Substitutions in a minibinder directed at a glyoxalase-related protein domain

The binder covered a short strand and its flanking loops on a glyoxalase-related protein domain-containing protein from Alphaproteobacteria. This surface offered backbone groups for strand pairing, several nonpolar side chains and a positively charged arginine. All structures and binding effects described here were computed, and none was measured.

Target sequence: MKTSSKRLPSTISGAKEFAKSLRRSHAENHTPISHSKALELAAQKLGFVDWNTAAARLSNRPKFEPQIGDMVEGLYLKQPFTGTILSVRMMGGGSHYQISVHFDEAVDVVSFDSFSAYRQRINITLDSEGMSVHSTSDGEPHMTIDNTLSDVV

Starting binder sequence (90 residues): NNGIVYDMEIEIKTESKSDFDQILEALKERAGELEAGGQFDILYGKEGKEYIIRVFINKAAMTKLSEKMLKKFLKELEKEFGGIKMEVRE

In silico complex, binder last:
Amino acid sequence: MKTSSKRLPSTISGAKEFAKSLRRSHAENHTPISHSKALELAAQKLGFVDWNTAAARLSNRPKFEPQIGDMVEGLYLKQPFTGTILSVRMMGGGSHYQISVHFDEAVDVVSFDSFSAYRQRINITLDSEGMSVHSTSDGEPHMTIDNTLSDVV
Amino acid sequence: NNGIVYDMEIEIKTESKSDFDQILEALKERAGELEAGGQFDILYGKEGKEYIIRVFINKAAMTKLSEKMLKKFLKELEKEFGGIKMEVRE
Repeated sequence: MKTSSKRLPSTISGAKEFAKSLRRSHAENHTPISHSKALELAAQKLGFVDWNTAAARLSNRPKFEPQIGDMVEGLYLKQPFTGTILSVRMMGGGSHYQISVHFDEAVDVVSFDSFSAYRQRINITLDSEGMSVHSTSDGEPHMTIDNTLSDVV
Repeated sequence: NNGIVYDMEIEIKTESKSDFDQILEALKERAGELEAGGQFDILYGKEGKEYIIRVFINKAAMTKLSEKMLKKFLKELEKEFGGIKMEVRE
């Protein structure tokens, strides 16, 4: 029984990275494919008829490429946060990033009404779309990064 | 950790953000070129006034060509960026 599967990308930039991964895999297996063929194959694996359709339907969020000092916002354990990236470990050629984030305001990480536990700094592993690899039992990622704010200011 | 055994670490320290940015970008490009083996992690951050890059490498999994390219690249970094502190641990 196969119990693990990677979450498929939901953004244009994530789908392009997925296509690059497919192209690398084909090259390693001595069946190289072109960039355009890799994009079409990625689109098919995402459930679209072709790349043009996939690109029209996928989110156009900027690629998640964390830098130290980036101001970010998102959700952590379903709580909204803003914070700053302190350090990054890029893994798998940018397929995953382990980051350290300092929250601007401590986040209450307990869902019980009568009890609070606050965190101000966390370490977490994100995919190339800014979504954590671990999820709660109801399927929500522990963290999602929605925006990098430093480019706006 | 992703279950890969790392048998080599390169640590680069500099107080120059410009050097840090250029070195980090060069390392990311070389990781892509050497990534045919899939064997680089790049940790980057800042401690006090120093920018720090640590590269974790599974050298035993590299081809001899990739290993030679890595050694040449490290020498080029030391030559081009004279103000950095570089340590290699195996």

In the starting model, binder strand 2 paired with the target strand through backbone hydrogen bonds from Ile42 to target Met90 and from Tyr44 to target Val88. Binder Asp41, Leu43 and Phe56 gathered around target Arg89, binder Phe20 and Tyr51 rested against target Ile68, and binder Lys28 lay against target Met90. Each mutant was compared with the reference, meaning the best design up to that point. All substitutions were in the binder.

(1) Changing phenylalanine 56 to tryptophan was predicted to weaken binding greatly. Phe56, on strand 3, had rested against target Arg89, whereas the mutant could not be placed on the target with confidence. The larger indole may not have fitted beside the arginine, although there were no reliable new contacts to confirm this. The starting design remained the reference.

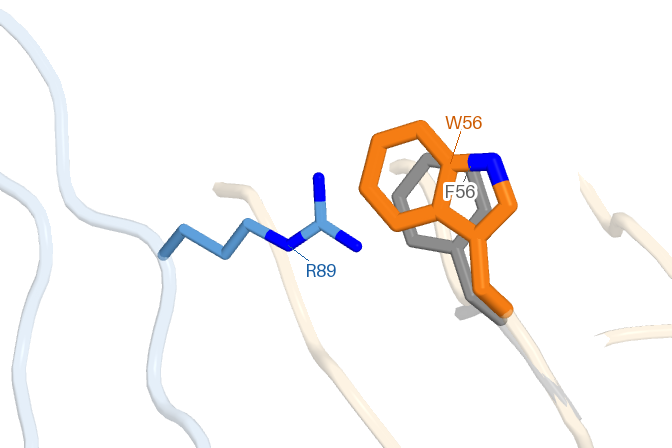
Phenylalanine 56 to tryptophan beside target Arg89, with the old side chain in gray, the new one in orange and the target in blue. These views use one predicted model apiece and draw its polar contacts as dashes; some don't hold up in repeat predictions, and the text doesn't count them.

(2) Tyrosine 6 to phenylalanine and glutamate 35 to histidine, made together, were predicted to be helpful. Both lay in loops. Residue 6 only grazed target Arg89 with either ring, and His35 made no persistent contact where Glu35 had brushed target Gly92 and Gly93. These contacts did not explain the gain, and neither substitution could be credited alone. Both were carried forward.

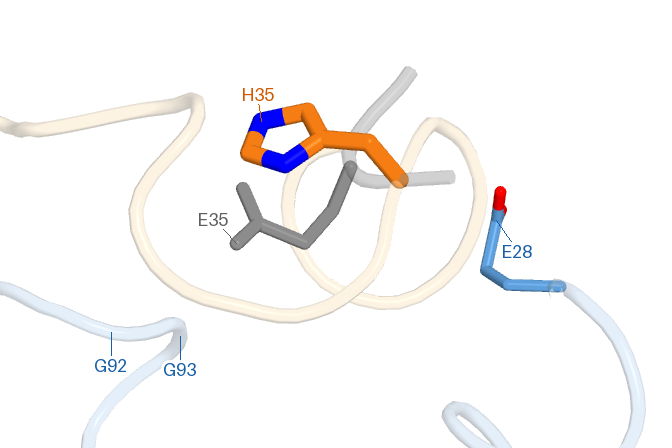
Glutamate 35 to histidine, with target Glu28, Gly92 and Gly93.

(3) Predicted binding was stronger after aspartate 21 was changed to leucine. On helix 1, Asp21 had made no lasting contact with the target, while Leu21 lightly touched target Gln67. Binder Tyr44 also shifted its packing from target Ile68 to Gln67. Leucine favors helices more than aspartate does, so it may have steadied this helix beside the target loop. This mutant became the reference.

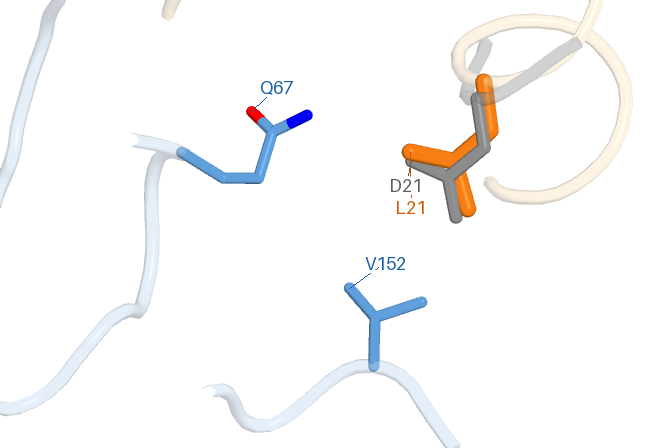
Aspartate 21 to leucine, with target Gln67 and Val152.

(4) Combining leucine 21 to proline with phenylalanine 56 to valine was predicted to be very harmful. The reference residues had brushed target Gln67 and leaned on target Arg89, respectively, but the mutant gave no reliable binding arrangement. Proline, which lacks a backbone amide hydrogen, could have disrupted helix 1, and valine could have been too short to cover the arginine. Their effects could not be separated, and neither was kept.

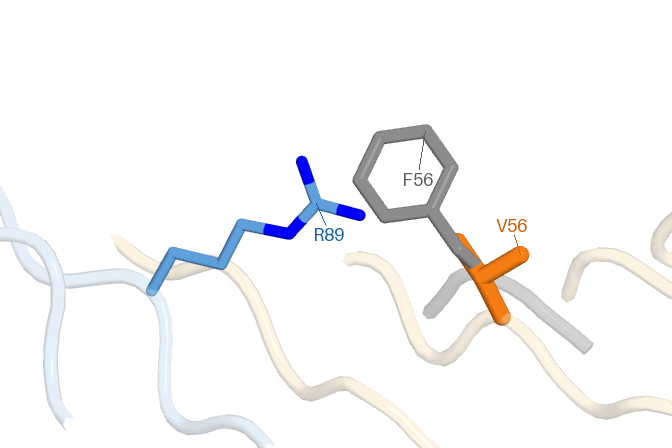
Phenylalanine 56 to valine, with target Arg89.

(5) Lysine 28 to glutamine was predicted to weaken binding. Either residue at this helix 1 position lay against target Met90, so the contacts offered no clear cause. The longer nonpolar stem of lysine or its positive charge may have suited the site better. Lys28 was retained.

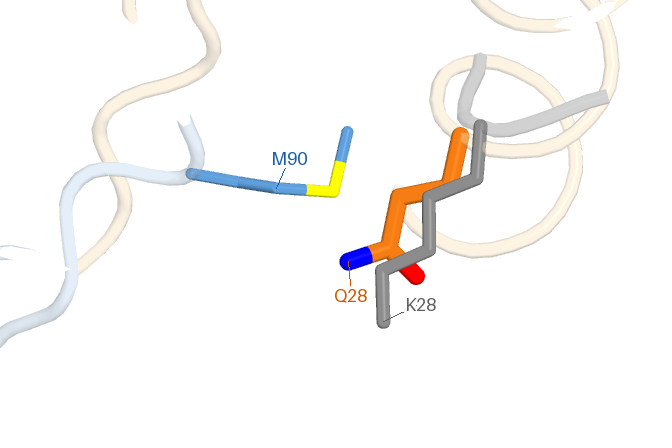
Lysine 28 to glutamine, with target Met90.

(6) Asparagine 2 to tryptophan left predicted binding about the same. This loop position near the amino terminus made no consistent target contact before or after, which suggested that the large ring had found no surface to bury itself against. The reference was unchanged.

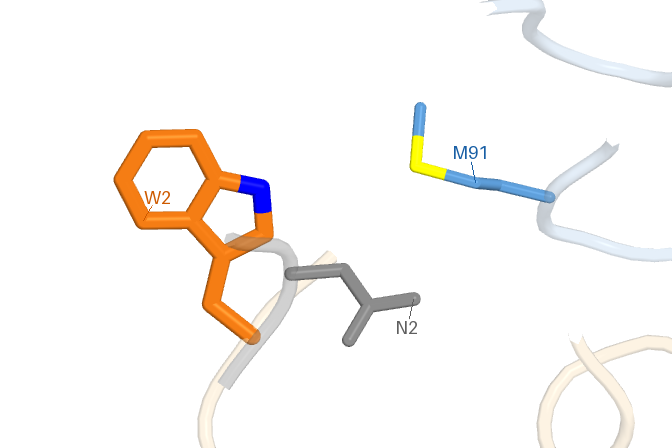
Asparagine 2 to tryptophan, with target Met91.

(7) The substitution of glycine 45 to phenylalanine was predicted to strengthen binding. Gly45, on strand 2, had only skimmed target Ile68, Leu86 and Ser87, whereas Phe45 settled against Ser87. The ring probably covered surface that glycine could not reach, and replacing a flexible glycine may also have stiffened the pairing strand. Phe45 was carried forward.

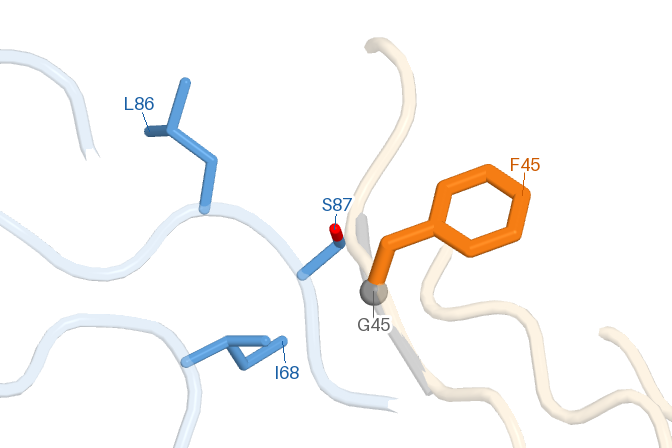
Glycine 45 to phenylalanine, with target Ile68, Leu86 and Ser87.

(8) Phenylalanine 40 to tyrosine was predicted to be harmless but gave no advantage. On strand 2, Phe40 had made glancing contact with target Met90 and Gly92, and Tyr40 sat more closely against target Met90 and Gly93. Closer packing at this end of the site was apparently not enough to matter, and Phe40 stayed.

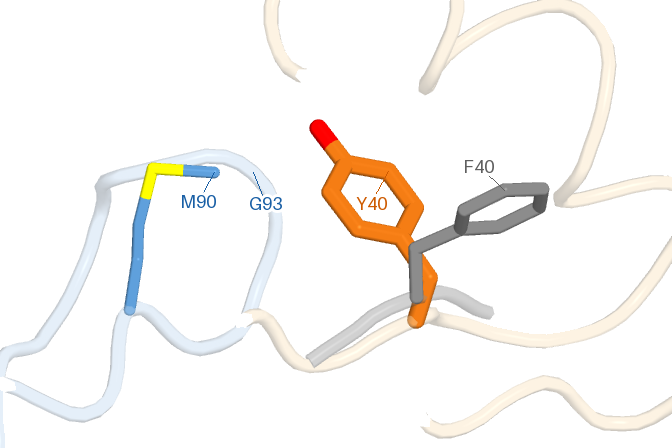
Phenylalanine 40 to tyrosine, with target Met90 and Gly93.

(9) Predicted binding changed little with tyrosine 44 to threonine. Tyr44, on strand 2, had hydrogen-bonded to the backbone of target Pro66 and lain against target Gln67 and Val88. Thr44 gave up those contacts but preserved the backbone pairing with Val88 and added a side-chain hydrogen bond to that residue's backbone. The new bond may have offset the loss of the ring, or the pairing may have mattered more than the side chain. The substitution was not adopted.

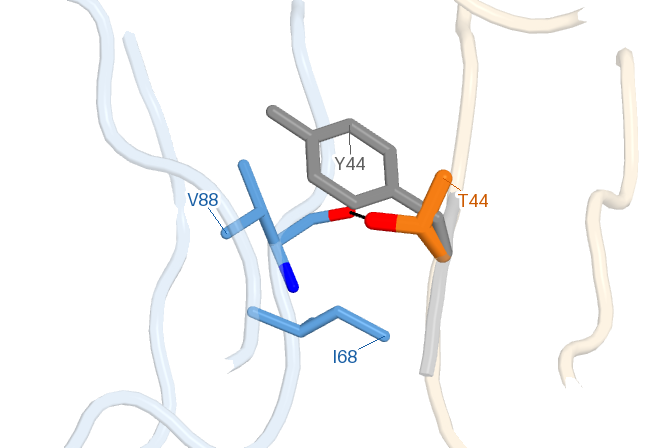
Tyrosine 44 to threonine, with target Ile68 and Val88 and the old binder superimposed on the new pose.

(10) Aspartate 41 to glutamate had no appreciable effect on predicted binding. Both acids, projecting from strand 2, formed a salt bridge with target Arg89 and touched target Met91, although Glu41 no longer packed against the arginine. The charge pair thus seemed to tolerate an extra methylene group. The reference kept Asp41.

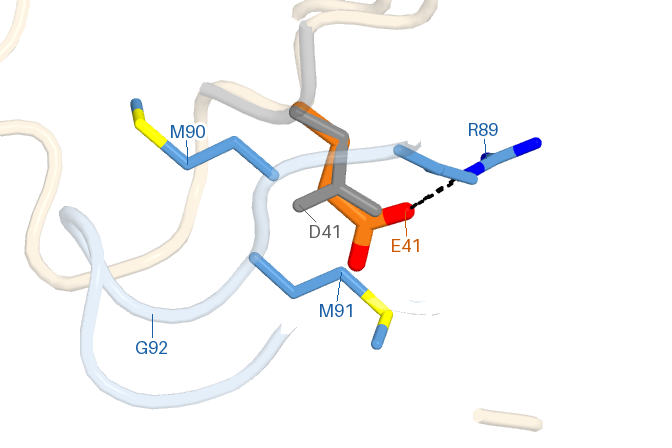
Aspartate 41 to glutamate, with target Arg89, Met90, Met91 and Gly92.

(11) Changing isoleucine 42 to leucine was predicted to be neutral. Like Ile42, Leu42 made the strand 2 backbone hydrogen bond with target Met90 and nestled against that residue. The flexible methionine presumably accommodated either branching pattern. Ile42 was retained.

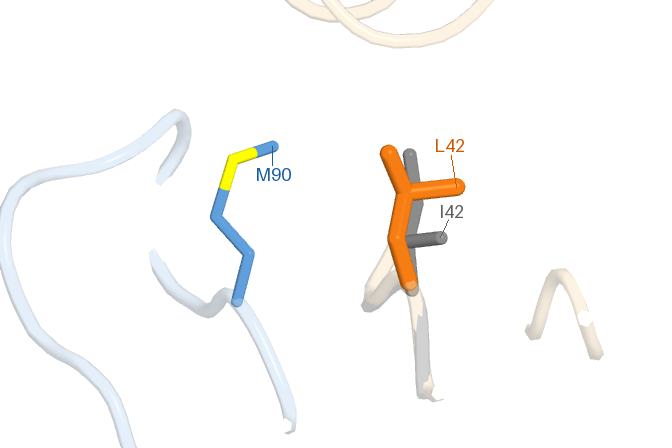
Isoleucine 42 to leucine, with target Met90.

(12) With tyrosine 44 changed to tryptophan, predicted binding was similar to that of the reference. Trp44 hydrogen-bonded to target Gln67 in place of the Pro66 backbone, kept the pairing with target Val88, and extended its packing to target Ile68 and Met90. That neither this larger residue nor the smaller threonine made a difference pointed to their shared backbone pairing as the important feature. Tyr44 remained.

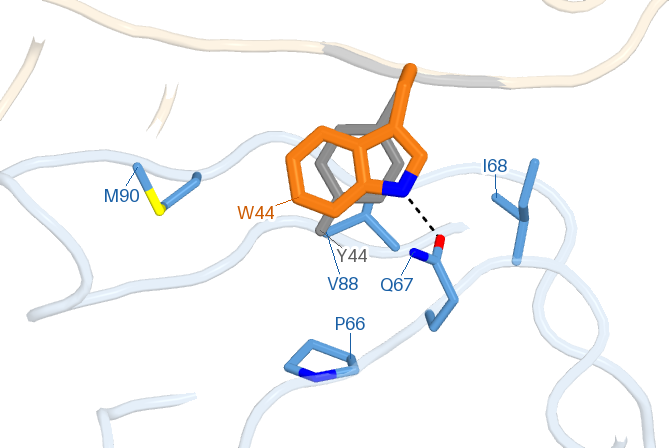
Tyrosine 44 to tryptophan, with target Pro66, Gln67, Ile68, Val88 and Met90.

(13) Leucine 43 to glutamate was predicted to neither strengthen nor weaken binding. Both side chains extended from strand 2 to lie along target Arg89, and the new carboxylate formed no salt bridge with it. The methylene groups of glutamate may simply have stood in for leucine. The mutant was set aside.

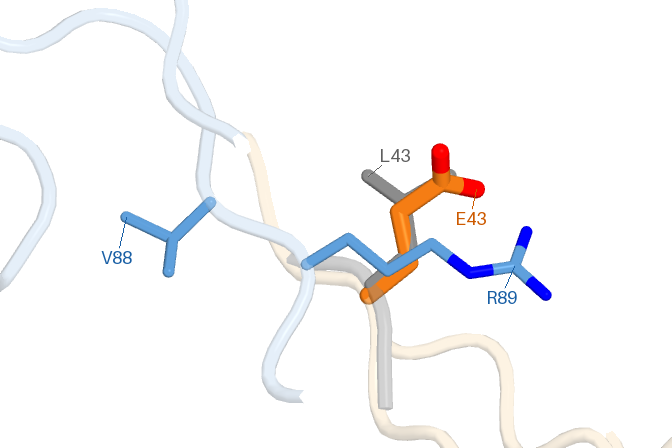
Leucine 43 to glutamate, with target Val88 and Arg89.

(14) Lysine 17 to tyrosine was predicted to be harmless, though of no benefit. On helix 1, a salt bridge from Lys17 to target Asp151 gave way to a faint contact between Tyr17 and target Gln67. The bridge therefore appeared to contribute little, as is common for charge pairs exposed to water. Lys17 was kept.

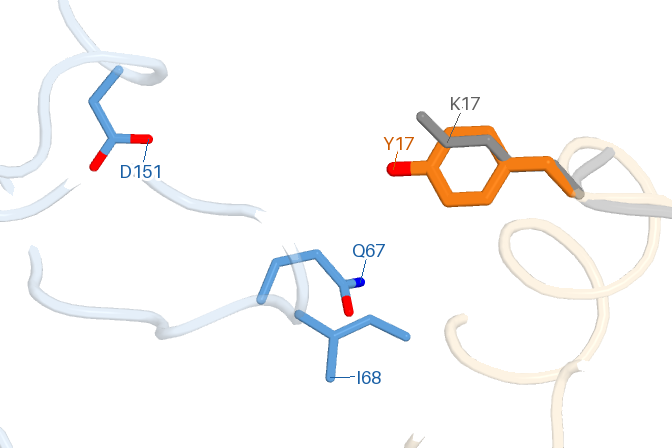
Lysine 17 to tyrosine, with target Gln67, Ile68 and Asp151.

(15) Predicted binding was weaker when aspartate 41 was changed to valine. Val41 still lay against target Arg89 and Met91 but could not form the salt bridge, and binder Phe56 lost its packing against Arg89 as well. Since glutamate had been tolerated, the negative charge seemed to be what counted, perhaps partly by holding the arginine against the ring. The substitution was rejected.

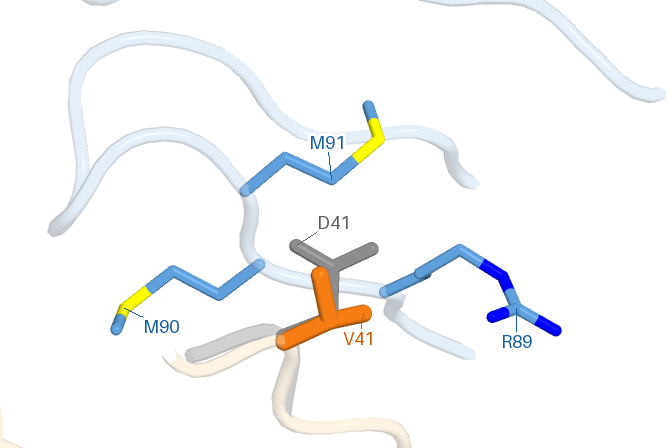
Aspartate 41 to valine, with target Arg89, Met90 and Met91 and the old binder superimposed on the new pose.

(16) Phenylalanine 56 to tyrosine left predicted binding essentially unchanged. Tyr56 leaned on target Arg89 as Phe56 had. Taken with the tryptophan mutant and, less conclusively, the double mutant containing valine, this suggested a preference for a single six-membered ring, with or without a hydroxyl. Phe56 stayed in the reference.

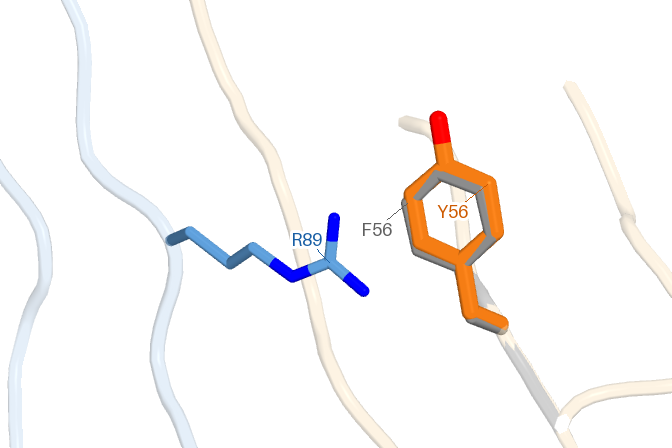
Phenylalanine 56 to tyrosine, with target Arg89.

(17) Tyrosine 44 to phenylalanine together with lysine 46 to tryptophan was predicted to make little difference. Phe44 lost the hydrogen bond to target Pro66, kept the contacts with target Gln67 and Val88, and gained packing on target Ile68. Farther along strand 2, Lys46 had only grazed target Ile68 and Leu86, whereas Trp46 covered both, along with target Gly69 and Val153. Binder Lys28 also gained a salt bridge with target Glu65. The contacts did not explain why this broader interface brought no benefit, and neither substitution was carried forward.

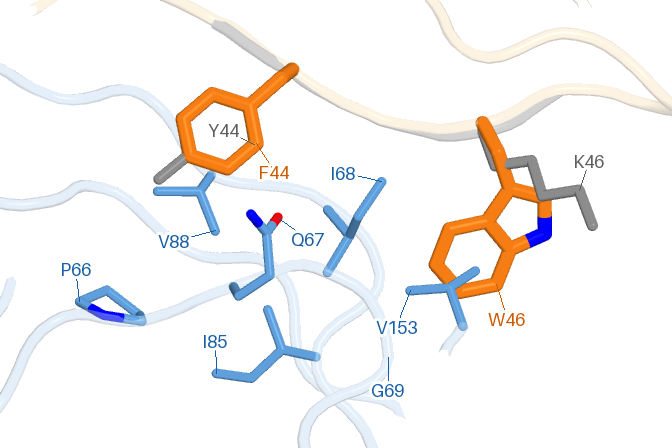
Tyrosine 44 to phenylalanine and lysine 46 to tryptophan, with target Pro66, Gln67, Ile68, Gly69, Ile85, Val88 and Val153.

The best design overall was mutant 7, which carried tyrosine 6 to phenylalanine, aspartate 21 to leucine, glutamate 35 to histidine and glycine 45 to phenylalanine. Its predicted binding was much stronger than that of the starting design, and its interface was modelled with confidence.

Final binder sequence: NNGIVFDMEIEIKTESKSDFLQILEALKERAGELHAGGQFDILYFKEGKEYIIRVFINKAAMTKLSEKMLKKFLKELEKEFGGIKMEVRE

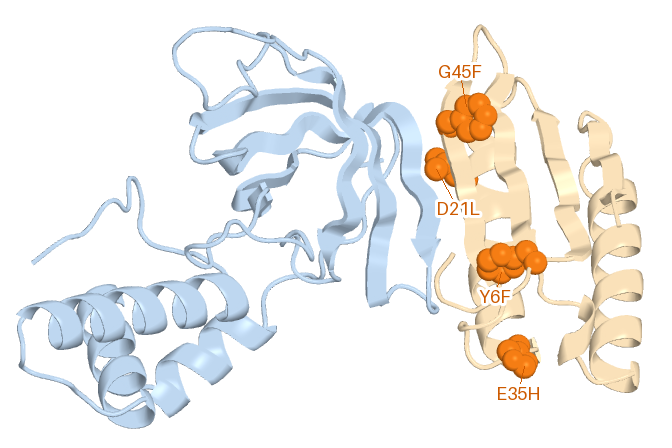
The final complex, with the target in pale blue, the binder in pale orange and the side chains that differ from the start as orange spheres.

Taken together, the predictions favored a binder that paired its backbone with target Met90 and Val88 through positions 42 and 44, and that held target Arg89 between an acid at position 41 and phenylalanine or tyrosine at position 56. They also favored phenylalanine over glycine at position 45, against target Ser87, leucine over aspartate at position 21, and lysine over glutamine at position 28. Binder Phe6 and His35 were supported only as a pair, while binder Phe20 and Tyr51 covered target Ile68 but were never varied.

The models allowed more latitude elsewhere on the pairing strand, accepting isoleucine or leucine at position 42, leucine or glutamate at position 43, and threonine or an aromatic residue at position 44. Extra contacts from positions 40, 44 and 46 brought no evident gain. The predictions argued against removing the charge at position 41, placing tryptophan at position 56, or combining proline at position 21 with valine at position 56.